The binder covers a mixed patch on a PRC-barrel domain-containing protein from Bacillota. Hydrophobic side chains from the target's strands and N-terminus make up much of this surface, and arginines and an aspartate supply charge.

Target sequence: MIRHKQLITLDLIEKESGKSIGKIEDVVYSKDGKKIEYIIVKNNNLFRNKLLIPYDKIRFLDRYQVLFLGDIDSYLNQVNIDIKNHLKLIDKVIKLENGEYLGYVKDIVINKKDGSIDGFIITEGLFEDLIKGRNYIPLLNNMRIAEEGLYLPDGFEM

Starting minibinder, 76 residues: MIFKFSEKDFDPEEQEAMKKILKIAEKIKKNKNLSEKEKLKLKIRFFRLAFSYFEEYEDDDFEDFLFDVYDEVFLN

In silico complex, binder last:
């Protein structure tokens, strides 16, 4: 398991050369919100290009480094990924279907092997975090993931 | 269960959390007749205990312990 906020601190290493390609800056979740499809890598090159790397082309080496298993030349000409429209889950509001506010996504627990989302670390706010701590909501089949928020069925209790 | 960490490398609050986490892990490993609903409830309790101490510590070793236990109990 790895947290989203930890994953975006890691360095992507080219398998053949052992050289750093760049730092993982963000991830692209699938439209259904169930897994990571791609990682977004800030290229070390001066052109400030971002690389979109399929999650199935990476392997974790250690706490700080991820190995790229593919051919980097196949990805150097990647441009115009739709980063603006990719599903963002961090900071997404969590509600019941009736509109009751439960909190927001602080972090995401991810299975390193396949990029699947295990669940969400949620916070109700700074004051509630100090008194109650944080809560965990597992990814549920009846959870609805939308642009404006994550929705749980009415009467859902932790 | 074999872990890389000495308990004394953690503060007393983390040590208390480790003990509670391991107790849940033992319960899951010993009970092969847990329903999917019961396993889900224990997973939620596992992470609620763990994340009560999260981010305030920024402790990579505690997180590695947590996810090593998780992977052994829930992914095996």
């Amino acid at each position: 398991m790895i947290r989203h906020k930890q994953l975006i601190t890691l360095d992507l290493i080219e398998k053949e050369s052992g050289k750093s390609i760049g730092k993982i800056e963000d991830v692209v979740y699938s439209k259904d919100g169930k897994k990571i499809e791609y990682i977004i890598v800030k290229n070390n090159n001066l052109f400030r290009n971002k690389l979109l790397i399929p999650y199935d082309k990476i392997r974790f080496l250690d706490r700080y480094q991820v190995l790229f298993l593919g051919d980097i030349d196949s990805y150097l000409n990647q441009v115009n990924i739709d980063i603006k429209n990719h599903l963002k889950l961090i900071d997404k509001v969590i509600k019941l279907e009736n509109g009751e506010y439960l909190g927001y996504v602080k972090d995401i627990v991810i299975n390193k092997k396949d990029g699947s989302i295990d669940g969400f670390i949620i916070t109700e706010g700074l004051f509630e975090d100090l008194i109650k701590g944080r809560n965990y909501i597992p990814l549920l089949n009846n959870m609805r993931i939308a642009e404006e928020g994550l929705y749980l069925p009415d009467g859902f209790e932790m | 269960m074999i872990f890389k960490f000495s308990e004394k490398d953690f503060d007393p609050e983390e040590q208390e959390a480790m003990k509670k986490i391991l107790k849940i892990a033992e319960k899951i490993k010993k009970n092969k007749n847990l329903s999917e609903k019961e396993k889900l409830k224990l997973k939620i309790r596992f992470f609620r205990l763990a994340f009560s101490y999260f981010e305030e510590y920024e402790d990579d070793d505690f997180e590695d312990f947590l996810f090593d236990v998780y992977d052994e109990v829930f992914l095996n």

On the binder's second helix, L40, I44, F47 and F51 cover target residues V109, I121, Y136 and P138, while K43 pairs with the target's D118. The third helix brings F67 and Y70 to the target's N-terminus and acidic side chains to its R3 and R63.

All structures and binding effects here are computed predictions, not measurements. Each variant is compared with the parent sequence, the best design up to that point.

## Variant 1: N31Q and R48N

With N31Q and R48N, the predicted interaction keeps about the same strength. Binder position 31 has no stable target contact either way. Binder R48 trades its hydrogen bond to target N135 for an asparagine's glancing contact. Neither mutation is kept.

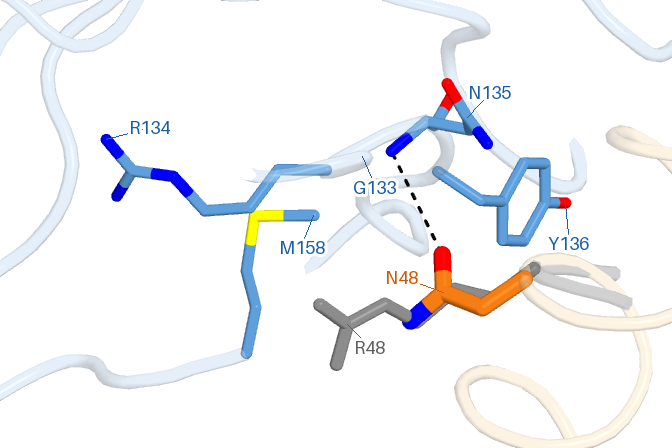
R48N beside target G133, R134, N135 and Y136, with the old side chain gray, the new one orange and target residues blue. The close-ups each come from a single predicted structure, whose polar contacts are dashed; the text goes by what most predictions agree on, which may be fewer bonds.

## Variant 2: L40V

L40V makes the binder bind far better in the prediction and is carried forward. The leucine rests against target P138, whereas valine meets both P138 and L140. Binder K43 also gains contact with target P138, so the shorter side chain may let the second helix settle more snugly.

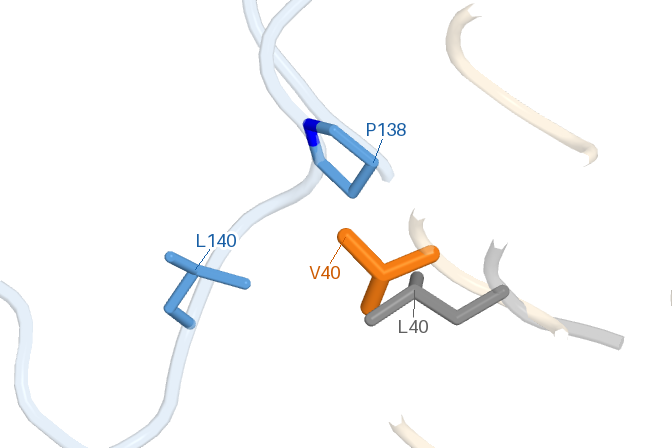
L40V with target P138 and L140.

## Variant 3: D64L and F67L

Were the binder to take on D64L and F67L, the expected result would be a large loss of binding. The mutations remove an acid paired with target R63 and a ring lying against target M1, R3 and V109. No reliable bound structure emerges, so the leucines' contacts are unknown.

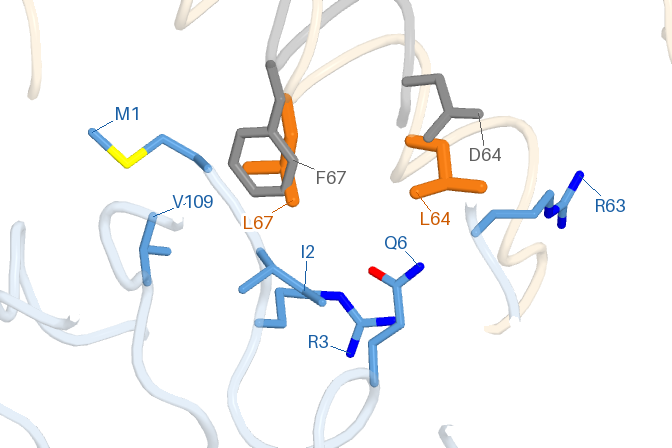
D64L and F67L with target M1, R3, R63 and V109.

## Variant 4: Y70L and L75E

The binder bearing Y70L and L75E is predicted to stick far worse than the parent sequence. Both original residues touch target M1, and the tyrosine also hydrogen-bonds to target D118. Neither replacement holds a lasting contact, and either loss could contribute.

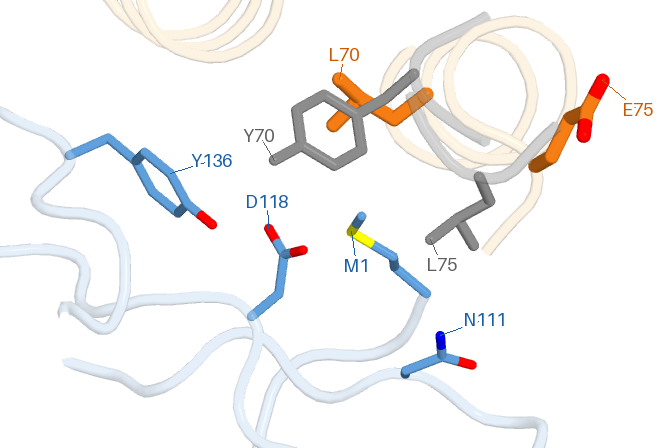
Y70L and L75E with target M1, N111, D118 and Y136.

## Variant 5: F54E

The next mutation is F54E, and predicted binding declines. In the parent sequence this loop phenylalanine has no persistent target contact, and the glutamate only grazes target L130. The contacts do not explain the decline.

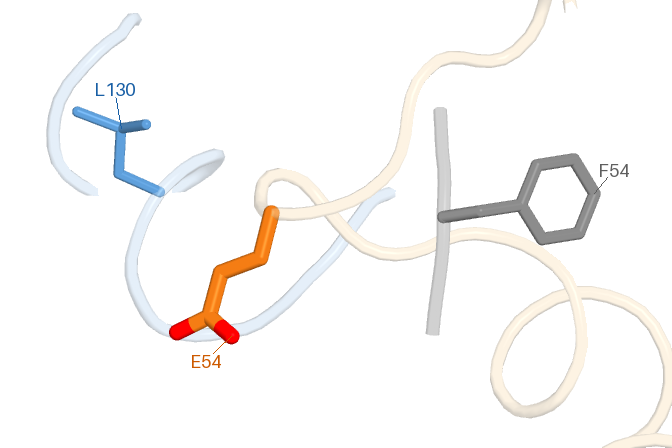
F54E near target L130, with the old binder overlaid on the new pose.

## Variant 6: R48I

According to the prediction, the R48I variant binds far worse than the parent sequence. The arginine hydrogen-bonds to target N135 and the backbone of target M158. Isoleucine merely skims the target from K132 to N135, probably because it lacks both the reach and the polar groups for those bonds.

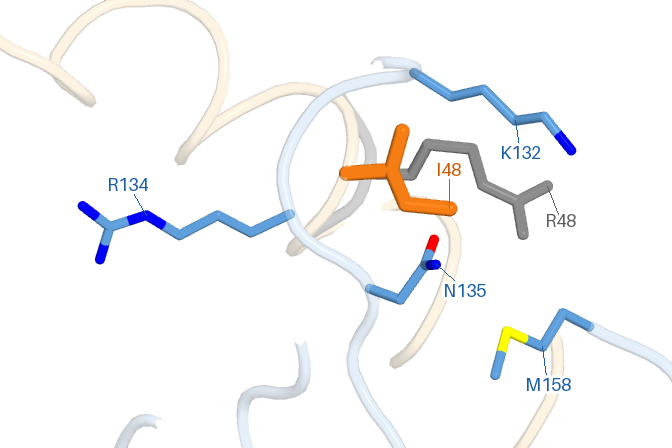
R48I with target K132, R134, N135 and M158.

## Variant 7: I44H and F47H

With I44H and F47H, the modelled interaction loses much of its strength. Binder I44 normally sits against target P138, and binder F47 against target Y136. The more polar histidines may suit these rings poorly, but the variant cannot be placed on the target with confidence.

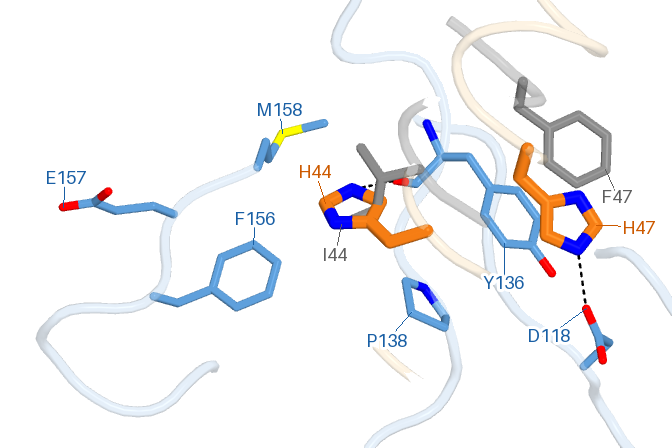
I44H and F47H with target D118, Y136, P138 and M158.

## Variant 8: D64E

D64E improves the binder's computed grip and joins the parent sequence. Either acid forms a salt bridge with target R63, but that arginine now also pairs with binder D61 in place of D60. Glutamate's extra methylene may allow a better arrangement of charges, even though the binder's positive K4 ends up near the arginine too.

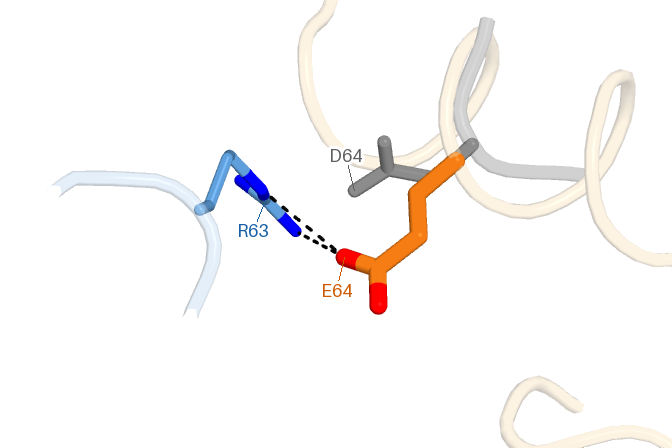
D64E with target R63.

## Variant 9: F51L and E63D

Adopting F51L and E63D would bring a large predicted loss of binding. Leucine still touches target I121 and R134, and aspartate retains the salt bridge to target R3. Smaller side chains may engage the same partners less fully, though the contacts alone do not account for the drop.

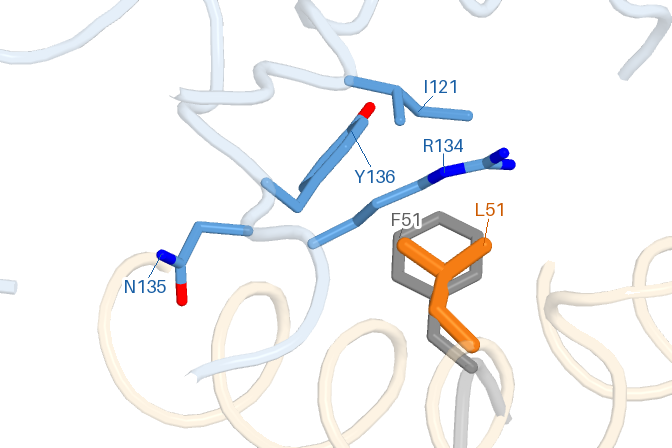
F51L with target I121, R134, N135 and Y136.

## Variant 10: R48N

Bearing R48N alone, the binder is expected to hold the target less well than the parent sequence. The hydrogen bond to target N135 again gives way to faint contact. The mutation looked neutral alongside N31Q in an earlier parent sequence, so its cost seems to depend on context.

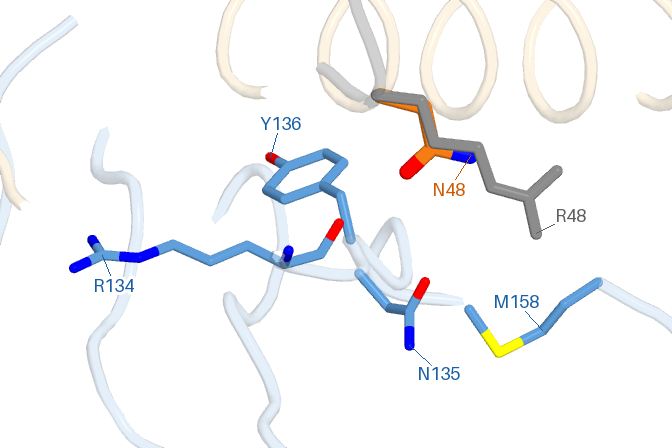
R48N with target R134, N135, Y136 and M158.

## Variant 11: F47T and F51W

F47T and F51W go in together, and computed binding falls sharply. Threonine keeps the contact with target Y136 but loses V109. Tryptophan keeps target I121 and R134 and adds R3. The first may be too small or the second too bulky, and this variant cannot separate the two.

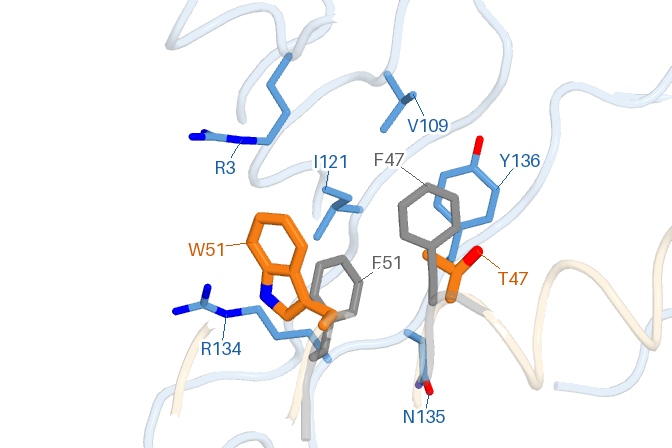
F47T and F51W with target R3, V109, I121, R134 and Y136.

## Variant 12: I44Q and E64V

The prediction has the variant with I44Q and E64V binding worse than the parent sequence. Glutamine leaves target P138 for Y136, hydrogen-bonding to its backbone. Valine touches target R63 but cannot form glutamate's salt bridge. The new hydrogen bond apparently does not repay the combined losses.

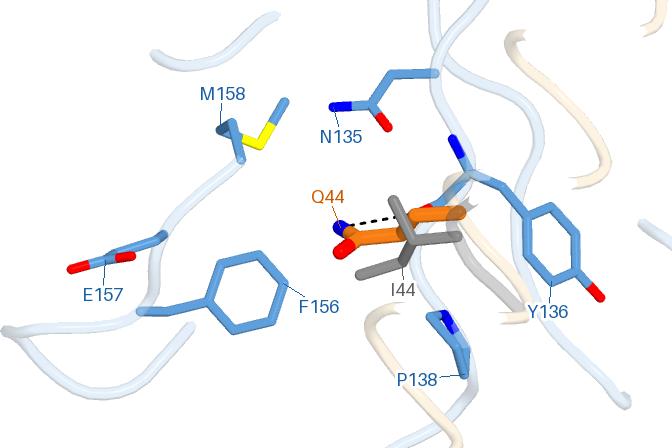
I44Q with target N135, Y136, P138 and M158.

## Variant 13: E55K and F67L

The interaction made with E55K and F67L is predicted to be far weaker. Binder position 55 loses a backbone hydrogen bond to target R134 and brings a like charge near it. Leucine contacts target M1 and I2, but misses R3 and V109, which phenylalanine reaches. Either change could be costly.

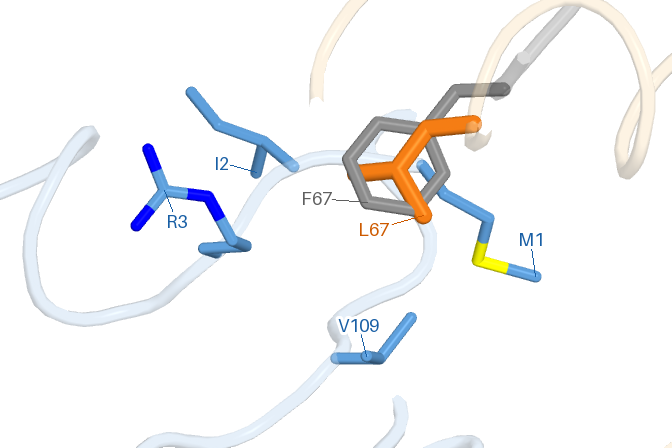
F67L with target M1, I2, R3 and V109.

## Variant 14: K39I and L75Y

K39I and L75Y give the binder better modelled binding, and both are kept. Binder position 39 has no regular target partner before or after. At position 75, tyrosine preserves the contact with target M1 and reaches target D118 with a hydrogen bond. That is a plausible source of the gain, although neither mutation is tested alone.

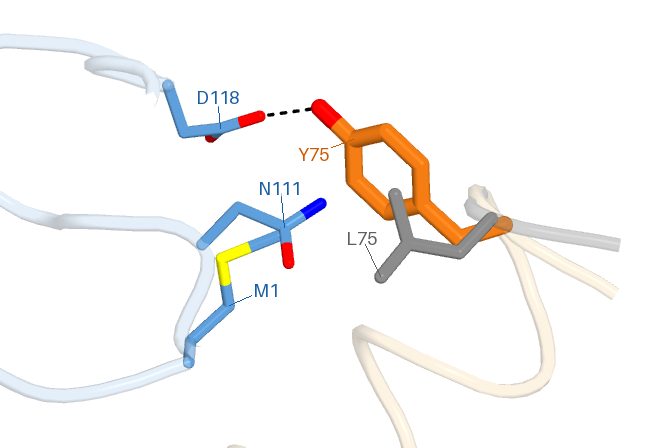
L75Y with target M1, N111 and D118.

## Variant 15: Y70I

Were the binder to carry Y70I, predicted binding would drop steeply. Tyrosine lies against target M1 and D118 and hydrogen-bonds to the latter, while isoleucine only brushes M1. Binder V40, K43 and Y75 also lose contacts, suggesting that this tyrosine helps seat both helices.

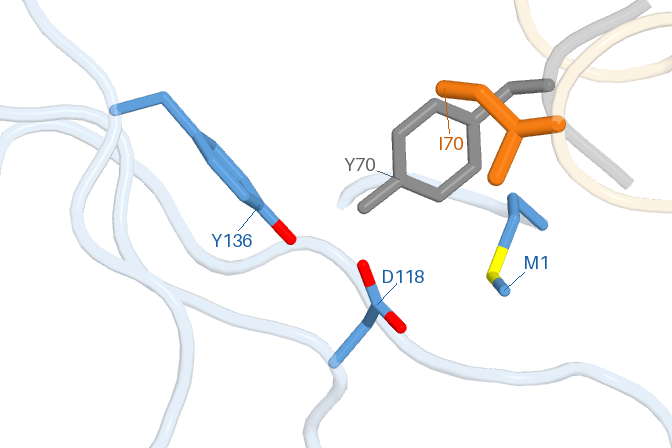
Y70I with target M1, D118 and Y136.

## Variant 16: D60W and F67E

The binder with D60W and F67E sticks far worse in the model. Tryptophan scarcely reaches target R63, the aspartate's partner. Glutamate keeps target M1 but swaps R3 and V109 for a hydrogen bond to Q6 and a salt bridge to R63. The binder shifts, and its K43 and I44 lose target P138, so the new polar contacts seem to come at the expense of packing.

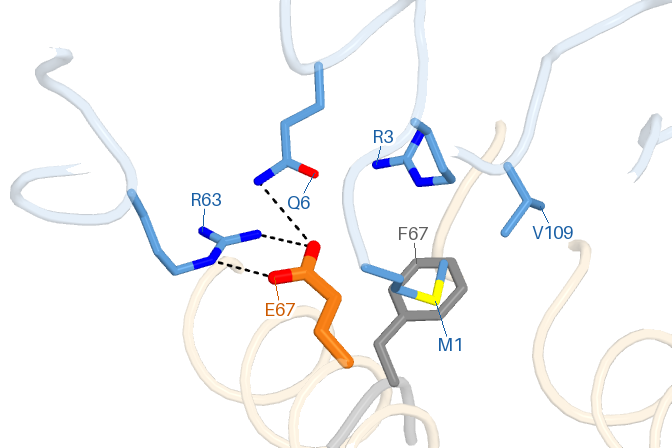
F67E with target M1, R3, Q6, R63 and V109.

## Variant 17: E14K and D59S

The binder receives E14K and D59S, and predicted binding improves, so both are kept. Position 14, in the binder's first helix, makes no consistent target contact in either form. Serine meets target Q6, where aspartate had no stable partner, and binder E55 gains a backbone hydrogen bond to target R3. The loop may fit more closely, but the credit belongs to the pair.

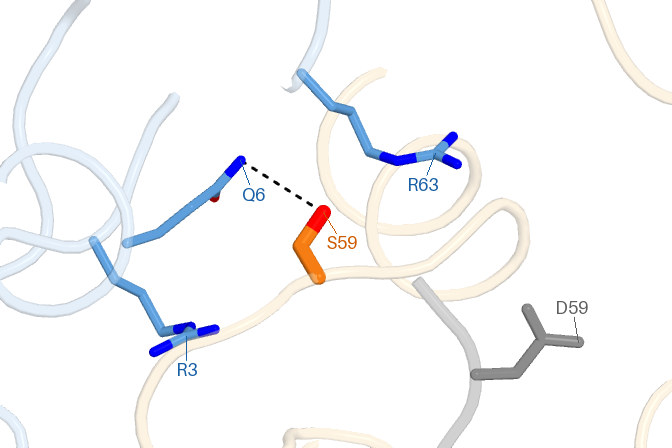
D59S with target R3, Q6 and R63, with the old binder overlaid on the new pose.

## What the target wants

The best design carries E14K, K39I, L40V, D59S, D64E and L75Y. It is predicted to bind far better than the starting design, and its interface is modelled with confidence.

Final sequence: MIFKFSEKDFDPEKQEAMKKILKIAEKIKKNKNLSEKEIVKLKIRFFRLAFSYFEEYESDDFEEFLFDVYDEVFYN

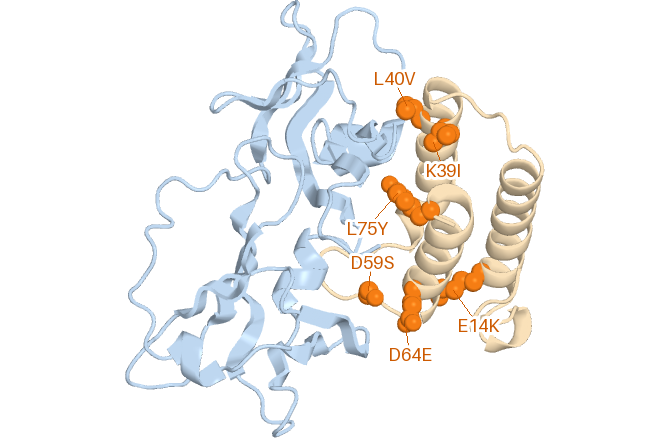
The final complex, with the target pale blue, the binder pale orange and side chains that differ from the start as orange spheres.

The predictions favor a hydrophobic face on the binder's second helix: a compact valine at 40 and isoleucine at 44 against target P138, and phenylalanines at 47 and 51 across target V109, I121 and Y136. On the third helix, they favor phenylalanine at 67 over target M1, R3 and V109, with tyrosines at 70 and 75 that both touch target M1 and hydrogen-bond to D118. Among these positions, only 40 and 70 are tested singly.

Around this core, the favored design matches the target's charges. Binder K43 meets target D118, binder E63 meets target R3, and binder D61 and E64 meet target R63, with glutamate preferred to aspartate at 64. The binder's connecting loop adds backbone hydrogen bonds to target R3.

The predictions argue against replacing binder R48 with asparagine or isoleucine, although it has no stable contact in the final model, and against glutamate at 54. Above all, they disfavor trading the binder's central aromatic rings for smaller or more polar side chains: every variant that does so at 47, 51, 67 or 70 is predicted to bind far worse.